Mutating a minibinder against the acetyltransferase RimI, round by round

The target was the ribosomal protein S18 acetylase RimI from Actinomycetes, an enzyme that acetylates the N-terminus of a ribosomal protein. The binder was a small helical protein of 67 residues.

Target sequence: MSDQIIDVFKADRLDAAARLFVSVFNAEPWNDRWSEASVRARLADVVATPGFVGVALQAGQDLHGFAIGHTEQWFTGRHFLLQEMCVRTDLQRQGVGAALLDALEARLVDVEQIYLLTEQDGAARRGAAQRFYERCGFRAARRTGVMTKRIPPMP

Starting binder sequence: SRPVLEAAKAELRRAYEEVKASGSPEVIERAREIIRSMAARYGPGLTPAEREEVIQAQLEVISAMLQ

Backbone model:
């Protein structure tokens, strides 16, 4: 209990973060198909992004959660894109996510807003992430959406 | 400045001890409000290095909220 410490997310945590990410996002309700290698590559890209900021909940050698992203320059000021947010499944709904966001915000300097992409399918279980972020002060954007275009695979 | 830094750290130390003594929702919310206010209240008087010390103390308070 007293061993859980929130600190900065350091690159030497990438292997532990990848294992945690797989255990969370390959399970219900997300049911992704990440390998540890693909997660590690994803997280390494985030860490290497200019403006990277991250925090982690550590318990000894274990990683119980993390929040990572990067700052971006905008014409009104700086924005932070929260790229990955992960809490060990059995620790969810115990305030860990809110604590990670509090810690992240404490580290953001001259940032006027945080934004993120999350699922909004409307199903009760799928909407849990949106409800969590709303409790933390986020609001769904009213005038901004996501546009996608498929790039066909090379022959 | 050193006096601004010490005042900020003293306030965070008191918040830390209060959270450790009681995990009540009221105590935790007070500590969160203190944390959210630190940049506006103390930031103008802190060097970048002093700001990092304050942030570390804030992380200790937040960590205590999870205990």
């Amino acid at each position: 209990m007293s061993d859980q410490i929130i600190d900065v997310f350091k690159a030497d945590r990438l292997d532990a973060a990848a294992r945690l990410f797989v255990s969370v996002f390959n399970a219900e309700p997300w049911n992704d198909r990440w390998s540890e290698a693909s997660v590690r590559a994803r997280l390494a890209d985030v860490v290497a992004t200019p403006g990277f900021v991250g925090v982690a909940l550590q318990a000894g050698q274990d990683l119980h959660g993390f929040a990572i992203g990067h700052t971006e320059q905008w014409f009104t000021g700086r924005h932070f894109l929260l790229q990955e947010m992960c809490v060990r499944t059995d620790l969810q709904r115990q305030g860990v996510g809110a604590a990670l966001l509090d810690a992240l915000e404490a580290r953001l300097v001259d940032v006027e807003q945080i934004y993120l992409l999350t699922e909004q399918d409307g199903a009760a279980r799928r909407g849990a992430a949106q409800r969590f972020y709303e409790r933390c002060g986020f609001r769904a954007a009213r005038r901004t959406g996501v546009m996608t275009k498929r790039i066909p695979p090379m022959p | 400045s050193r006096p601004v830094l010490e005042a900020a750290k003293a306030e965070l130390r008191r918040a830390y001890e209060e959270v450790k003594a009681s995990g009540s929702p009221e105590v935790i919310e007070r500590a969160r409000e203190i944390i959210r206010s630190m940049a506006a209240r103390y930031g103008p008087g802190l060097t970048p290095a002093e700001r990092e010390e304050v942030i570390q103390a804030q992380l200790e308070v937040i960590s205590a909220m999870l205990q």

The site on the target combined a helix, covering V96 to R107, with strand residues I5 to V8, V55 and L57, and with loop residues such as D3, Q4 and L108. It offered three kinds of chemistry. I6, L57, V96, A99 and A103 formed a greasy surface, D102 and E105 carried negative charge, and R107 carried positive charge. Some backbone groups were also open to hydrogen bonds.

The starting binder met this site mostly with its third helix. Its I55, L59, I62 and L66 supplied greasy contacts, while E52 formed a salt bridge with the target's R107. S63 and Q67 used their side chains to hydrogen-bond to the target's backbone, at I6 and at S2 and Q4. From the second helix, R32 formed a salt bridge with the target's D102.

All structures and binding outcomes described here were computed, not measured, and they may be mistaken. Each round tested one or more mutations on the parent, meaning the best design so far.

Round 1 tested E to L at position 52, in the third helix. The mutation was strongly disfavored by the calculation, so the parent stayed as it was. E52 had paired its negative charge with the target's R107. Leucine has no charge to offer, which probably cost that salt bridge, and the model no longer placed the binder with confidence.

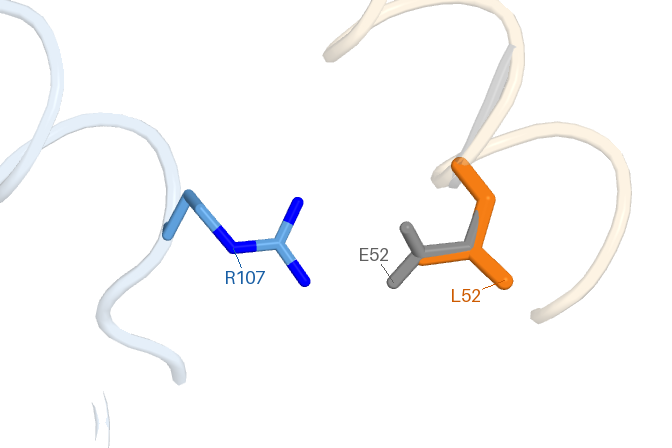
The binder's E to L mutation at position 52, laid onto the parent's pose, with the old side chain in gray, the new one in orange and the target's R107 in blue. Throughout, dashed lines are the polar contacts of just the one model drawn; the text follows the consensus of the predictions, so the two can differ.

Round 2 combined I to M at position 55 with L to A at position 59, both in the third helix. The pair was inferior by the score, and the parent was kept. M55 still lay against the target's R107, as I55 had. A59 lost the contact with A103 and only grazed I6, and L66 lost its contact with I6. The smaller alanine probably left less greasy surface in contact, though the two mutations were not tested apart.

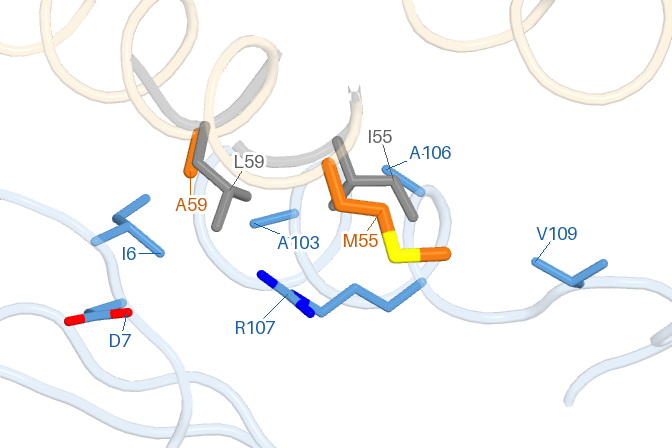
The binder's I to M at position 55 and L to A at position 59, with the target's I6, D7, A103, A106, R107 and V109.

Round 3 combined I to V at position 35 with R to K at position 41, both in the second helix. The pair was favored by the calculation, so V35 and K41 joined the parent. Neither position had a steady contact with the target before or after. The one gain was elsewhere, where the binder's R36 formed a salt bridge with the target's D102. The contacts do not show how either mutation brought this about.

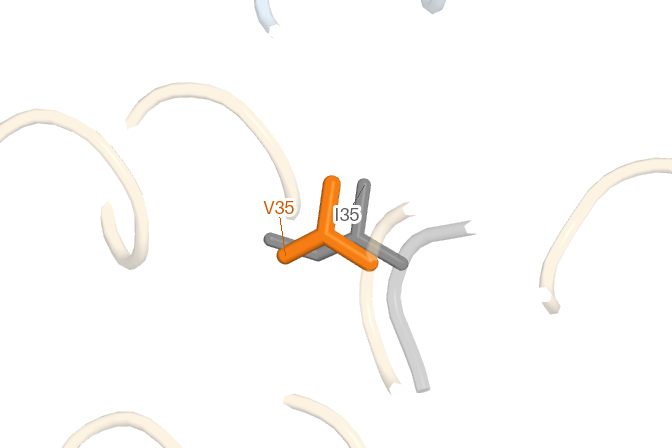
The binder's I to V mutation at position 35, with no target residue close enough to be drawn.

Round 4 combined E to D at position 52, L to A at position 66 and Q to E at position 67. Together they were strongly disfavored by the calculation, and the parent stood. L66 had rested against I6, L57, V96 and A99 of the target, and Q67 had bonded through its side chain to the backbone of Q4. The modelled pose became unreliable. D52 kept the negative charge but on a shorter side chain, and A66 offered less greasy surface; either could have contributed.

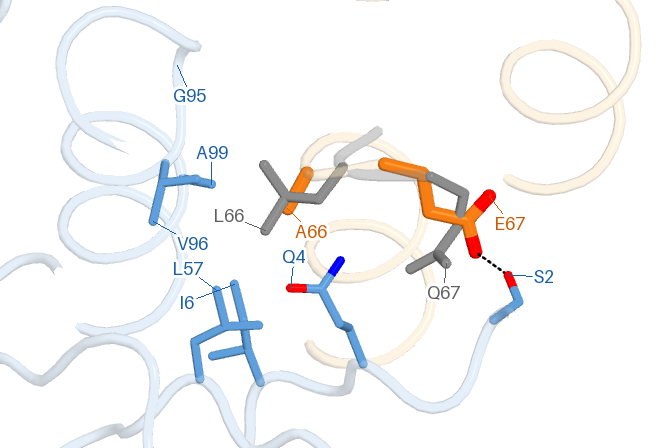
The binder's L to A at position 66 and Q to E at position 67, with the target's S2, Q4, I6, L57, G95, V96 and A99.

Round 5 combined E to D at position 52, L to R at position 59 and L to N at position 66. The trio was far inferior by the score, so nothing was carried forward. L59 had touched the target's A103, and L66 had covered its greasy patch around I6 and V96. Replacing two greasy side chains with a charged one and a polar one probably suited those surfaces poorly. Again no trustworthy pose came out, and the three effects cannot be separated.

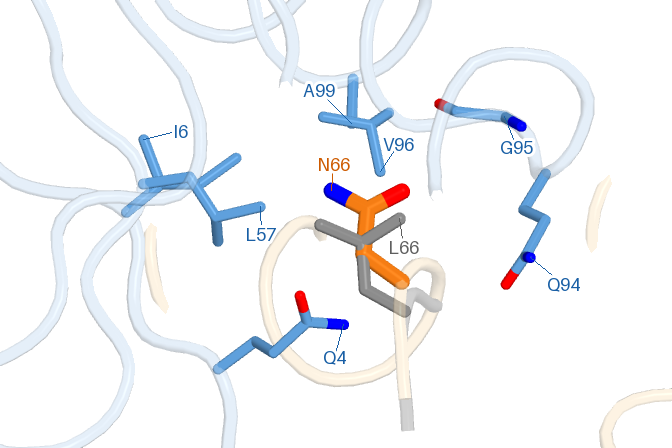
The binder's L to N mutation at position 66, laid onto the parent's pose, with the target's Q4, I6, L57, Q94, G95, V96 and A99.

Round 6 combined E to Y at position 52, S to N at position 63 and L to S at position 66. This set was also strongly disfavored by the calculation, and the parent was unchanged. Y52 lacked the negative charge that had paired with R107, and S66 was small and polar where leucine had met greasy residues. S63 had hydrogen-bonded to the backbone of the target's I6, but what N63 did there is unknown, because the pose was not dependable.

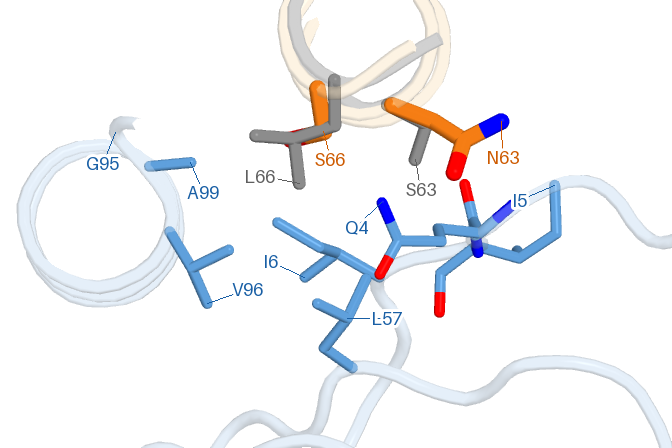
The binder's L to S at position 66 and S to N at position 63, laid onto the parent's pose, with the target's Q4, I5, I6, L57, G95, V96 and A99.

Round 7 tested I to L at position 62, in the third helix. The mutation was far superior by the score, and L62 entered the parent. I62 had touched A99, D102 and A103 of the target; L62 kept only the last two. The binder's R36 now also lay against D102, while R32 lost its contact there beyond the salt bridge and S63 lost its contact with I5. These mixed changes do not explain so large an effect.

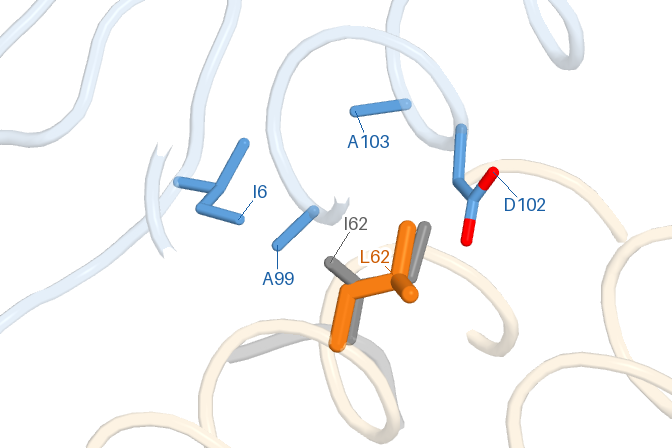
The binder's I to L mutation at position 62, with the target's I6, A99, D102 and A103.

Round 8 combined Q to W at position 56 with L to Y at position 62. The pair was strongly disfavored by the calculation, so the parent kept Q56 and L62. Q56 had made only slight contact with the target's R107, whereas L62 sat against D102 and A103. Two bulky aromatic side chains may have been too large for the space, but the model gave no reliable pose in which to check.

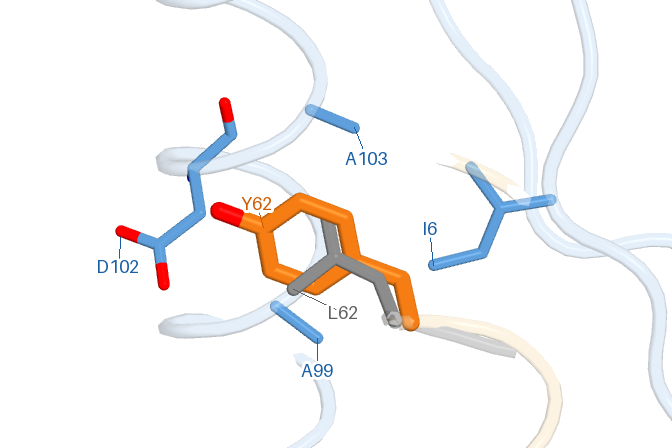
The binder's L to Y mutation at position 62, laid onto the parent's pose, with the target's I6, A99, D102 and A103.

Round 9 tested A to R at position 39, in the second helix. The mutation was far inferior by the score, and A39 remained in the parent. A39 had no steady contact, while R39 gained side-chain hydrogen bonds to the backbone of the target's E105 and L108. In exchange, R36 lost its contact with D102 apart from the salt bridge, and L66 lost its backbone hydrogen bond to Q4. Those losses may have outweighed the gain.

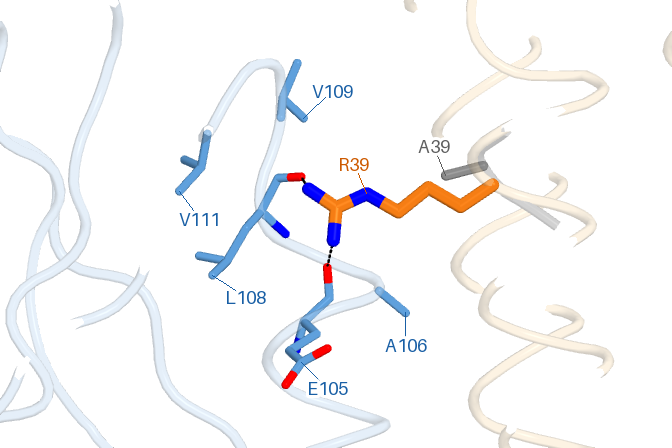
The binder's A to R mutation at position 39, with the target's E105, A106, L108, V109 and V111.

Round 10 combined G to N at position 45 with L back to I at position 62. The pair was strongly disfavored by the calculation, and the parent held. N45 touched nothing on the target, just like G45. I62 regained its contact with A99, yet the score fell, in line with the preference for leucine seen in round 7. Counting contacts at this position would have pointed the wrong way.

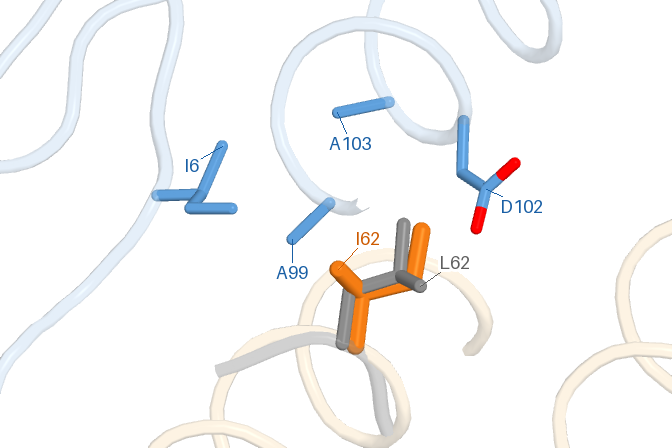
The binder's L to I mutation at position 62, with the target's I6, A99, D102 and A103.

Round 11 combined E to R at position 29, I to V at position 55 and L to I at position 62. The trio was far inferior by the score, so the parent did not change. R29 had no steady contact with the target. V55, the smaller side chain, kept R107 but lost A106. I62 again reached A99, and its return alone could account for the drop, leaving the other two mutations unjudged.

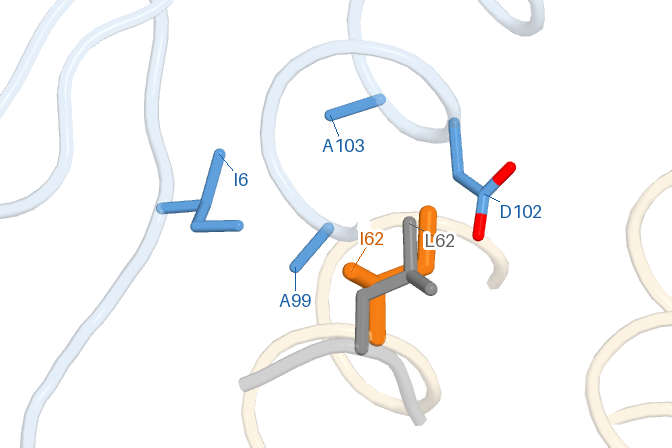
The binder's L to I mutation at position 62, with the target's I6, A99, D102 and A103.

Round 12 combined A to R at position 39 with E to K at position 60. The pair was level with the parent by the score, and the parent was retained. R39 formed the same hydrogen bonds to the backbone of E105 and L108 as in round 9, while K60 touched nothing on the target. Why the penalty seen for R39 alone was absent here is not clear from the contacts.

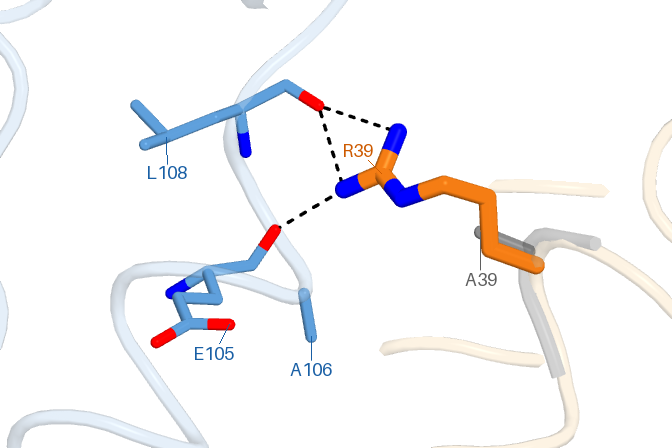
The binder's A to R mutation at position 39, with the target's E105, A106 and L108.

Round 13 combined E to R at position 29, A to R at position 39 and L to F at position 59. The trio was superior by the score, so R29, R39 and F59 all joined the parent. L59 had touched I6 and A103 of the target; F59 reached those and also D7 and R107, as its larger aromatic ring might allow. R39 bonded to the target's backbone as before, and R36 added a salt bridge with E105. R29 made no steady contact. No round isolated F59 or R29, so the credit stays shared.

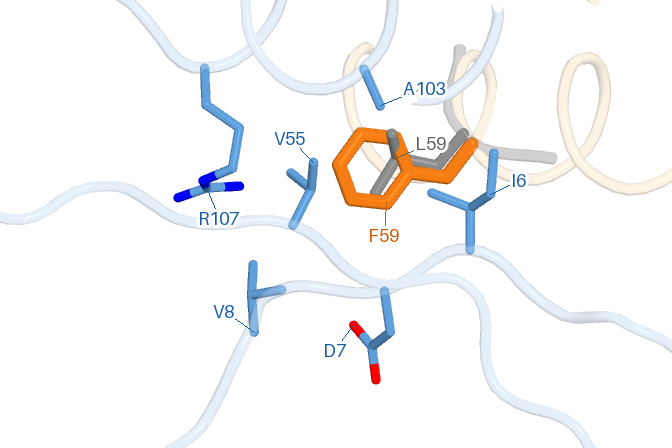
The binder's L to F mutation at position 59, with the target's I6, D7, V8, V55, A103 and R107.

Round 14 tested L to M at position 62. The mutation was disfavored by the calculation, and L62 stayed in the parent. M62 gained I6 but gave up A99. Elsewhere, R32 lost its salt bridge with D102, and R36 lost its own with E105. Losing those charge pairs probably mattered, although the contacts do not show why methionine disturbed them.

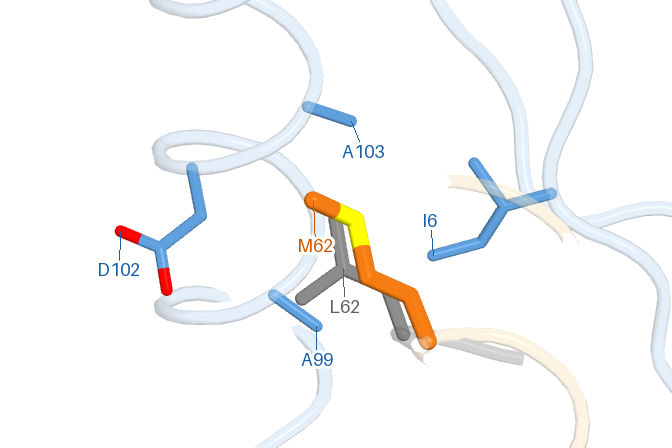
The binder's L to M mutation at position 62, with the target's I6, A99, D102 and A103.

Round 15 combined R to K at position 32, E to R at position 52 and L to F at position 66. The trio was far inferior by the score, and the parent was untouched. K32 kept the positive charge facing D102, but R52 set a positive charge near the target's R107, where like charges should repel. The pose was not reliable, so the part played by F66 cannot be judged.

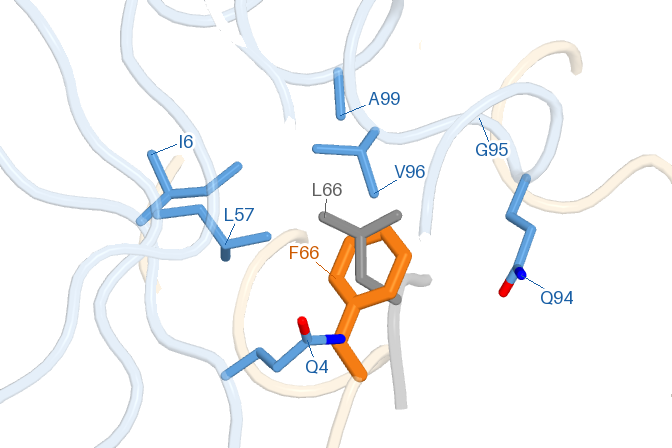
The binder's L to F mutation at position 66, laid onto the parent's pose, with the target's Q4, I6, L57, Q94, G95, V96 and A99.

Round 16 combined R to E at position 32 with I to P at position 55. The pair was strongly disfavored by the calculation, and the parent remained. E32 placed a negative charge near the target's D102, which should repel it, and proline tends to disrupt a helix such as the one holding position 55. Either could have spoiled the modelled pose, which was no longer dependable.

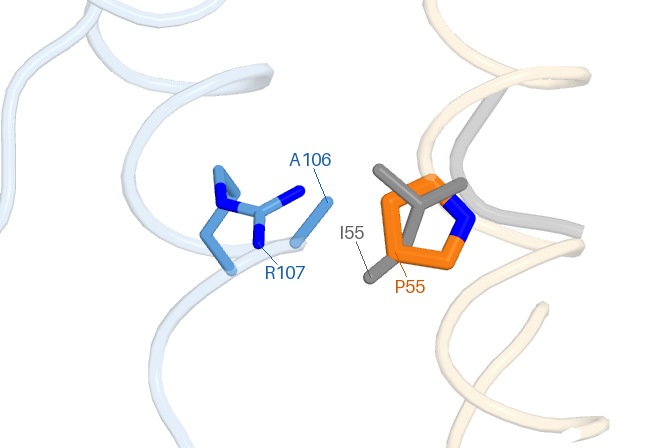
The binder's I to P mutation at position 55, laid onto the parent's pose, with the target's A106 and R107.

The best design overall was the parent set in round 13. It differed from the start by R29, V35, K41, R39, F59 and L62, and it was far superior to the start by the score.

Best binder sequence: SRPVLEAAKAELRRAYEEVKASGSPEVIRRAREIVRSMRAKYGPGLTPAEREEVIQAQFEVLSAMLQ

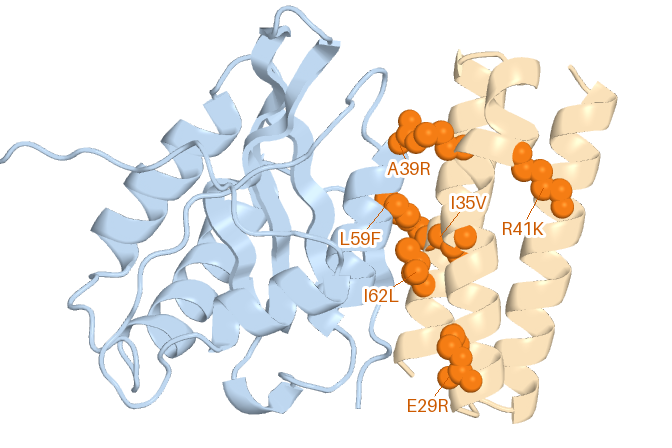
The whole complex of the best design, with the target in pale blue, the binder in pale orange and the side chains that differ from the start as orange spheres.

What does this target want from a binder? The predictions favor a third helix that is greasy along its contact face and negative at position 52. There, glutamate faces the target's R107. Leucine alone was strongly disfavored, and aspartate, tyrosine and arginine fared no better in combinations.

Position 62 gave the clearest lesson. Leucine was preferred over isoleucine and methionine in direct tests, and tyrosine failed alongside W56. Similar greasy side chains are therefore not interchangeable here, and the contacts do not say why.

Position 59 appears to want a large greasy side chain. Phenylalanine came with an improvement, while alanine and arginine came with losses, always beside other mutations. Leucine at position 66 covers the patch around I6, L57, V96 and A99. All four replacements there failed, but each came with a change at position 52, so the case for leucine is suggestive only. Isoleucine at position 55 is likewise the safer choice, without a clean test.

On the second helix, the predictions favor positive charge at positions 32 and 36, facing the target's D102 and E105. Position 36 was never mutated, and position 32 only in combinations. Arginine at position 39 can reach the target's backbone, but its value depended on its partners: it was harmful alone, neutral with K60 and part of a gain with R29 and F59.

The things to avoid are positive charge near R107, negative charge near D102, and small or polar side chains against the greasy patch. An added contact is also no guarantee of a better design, as positions 39 and 62 both showed.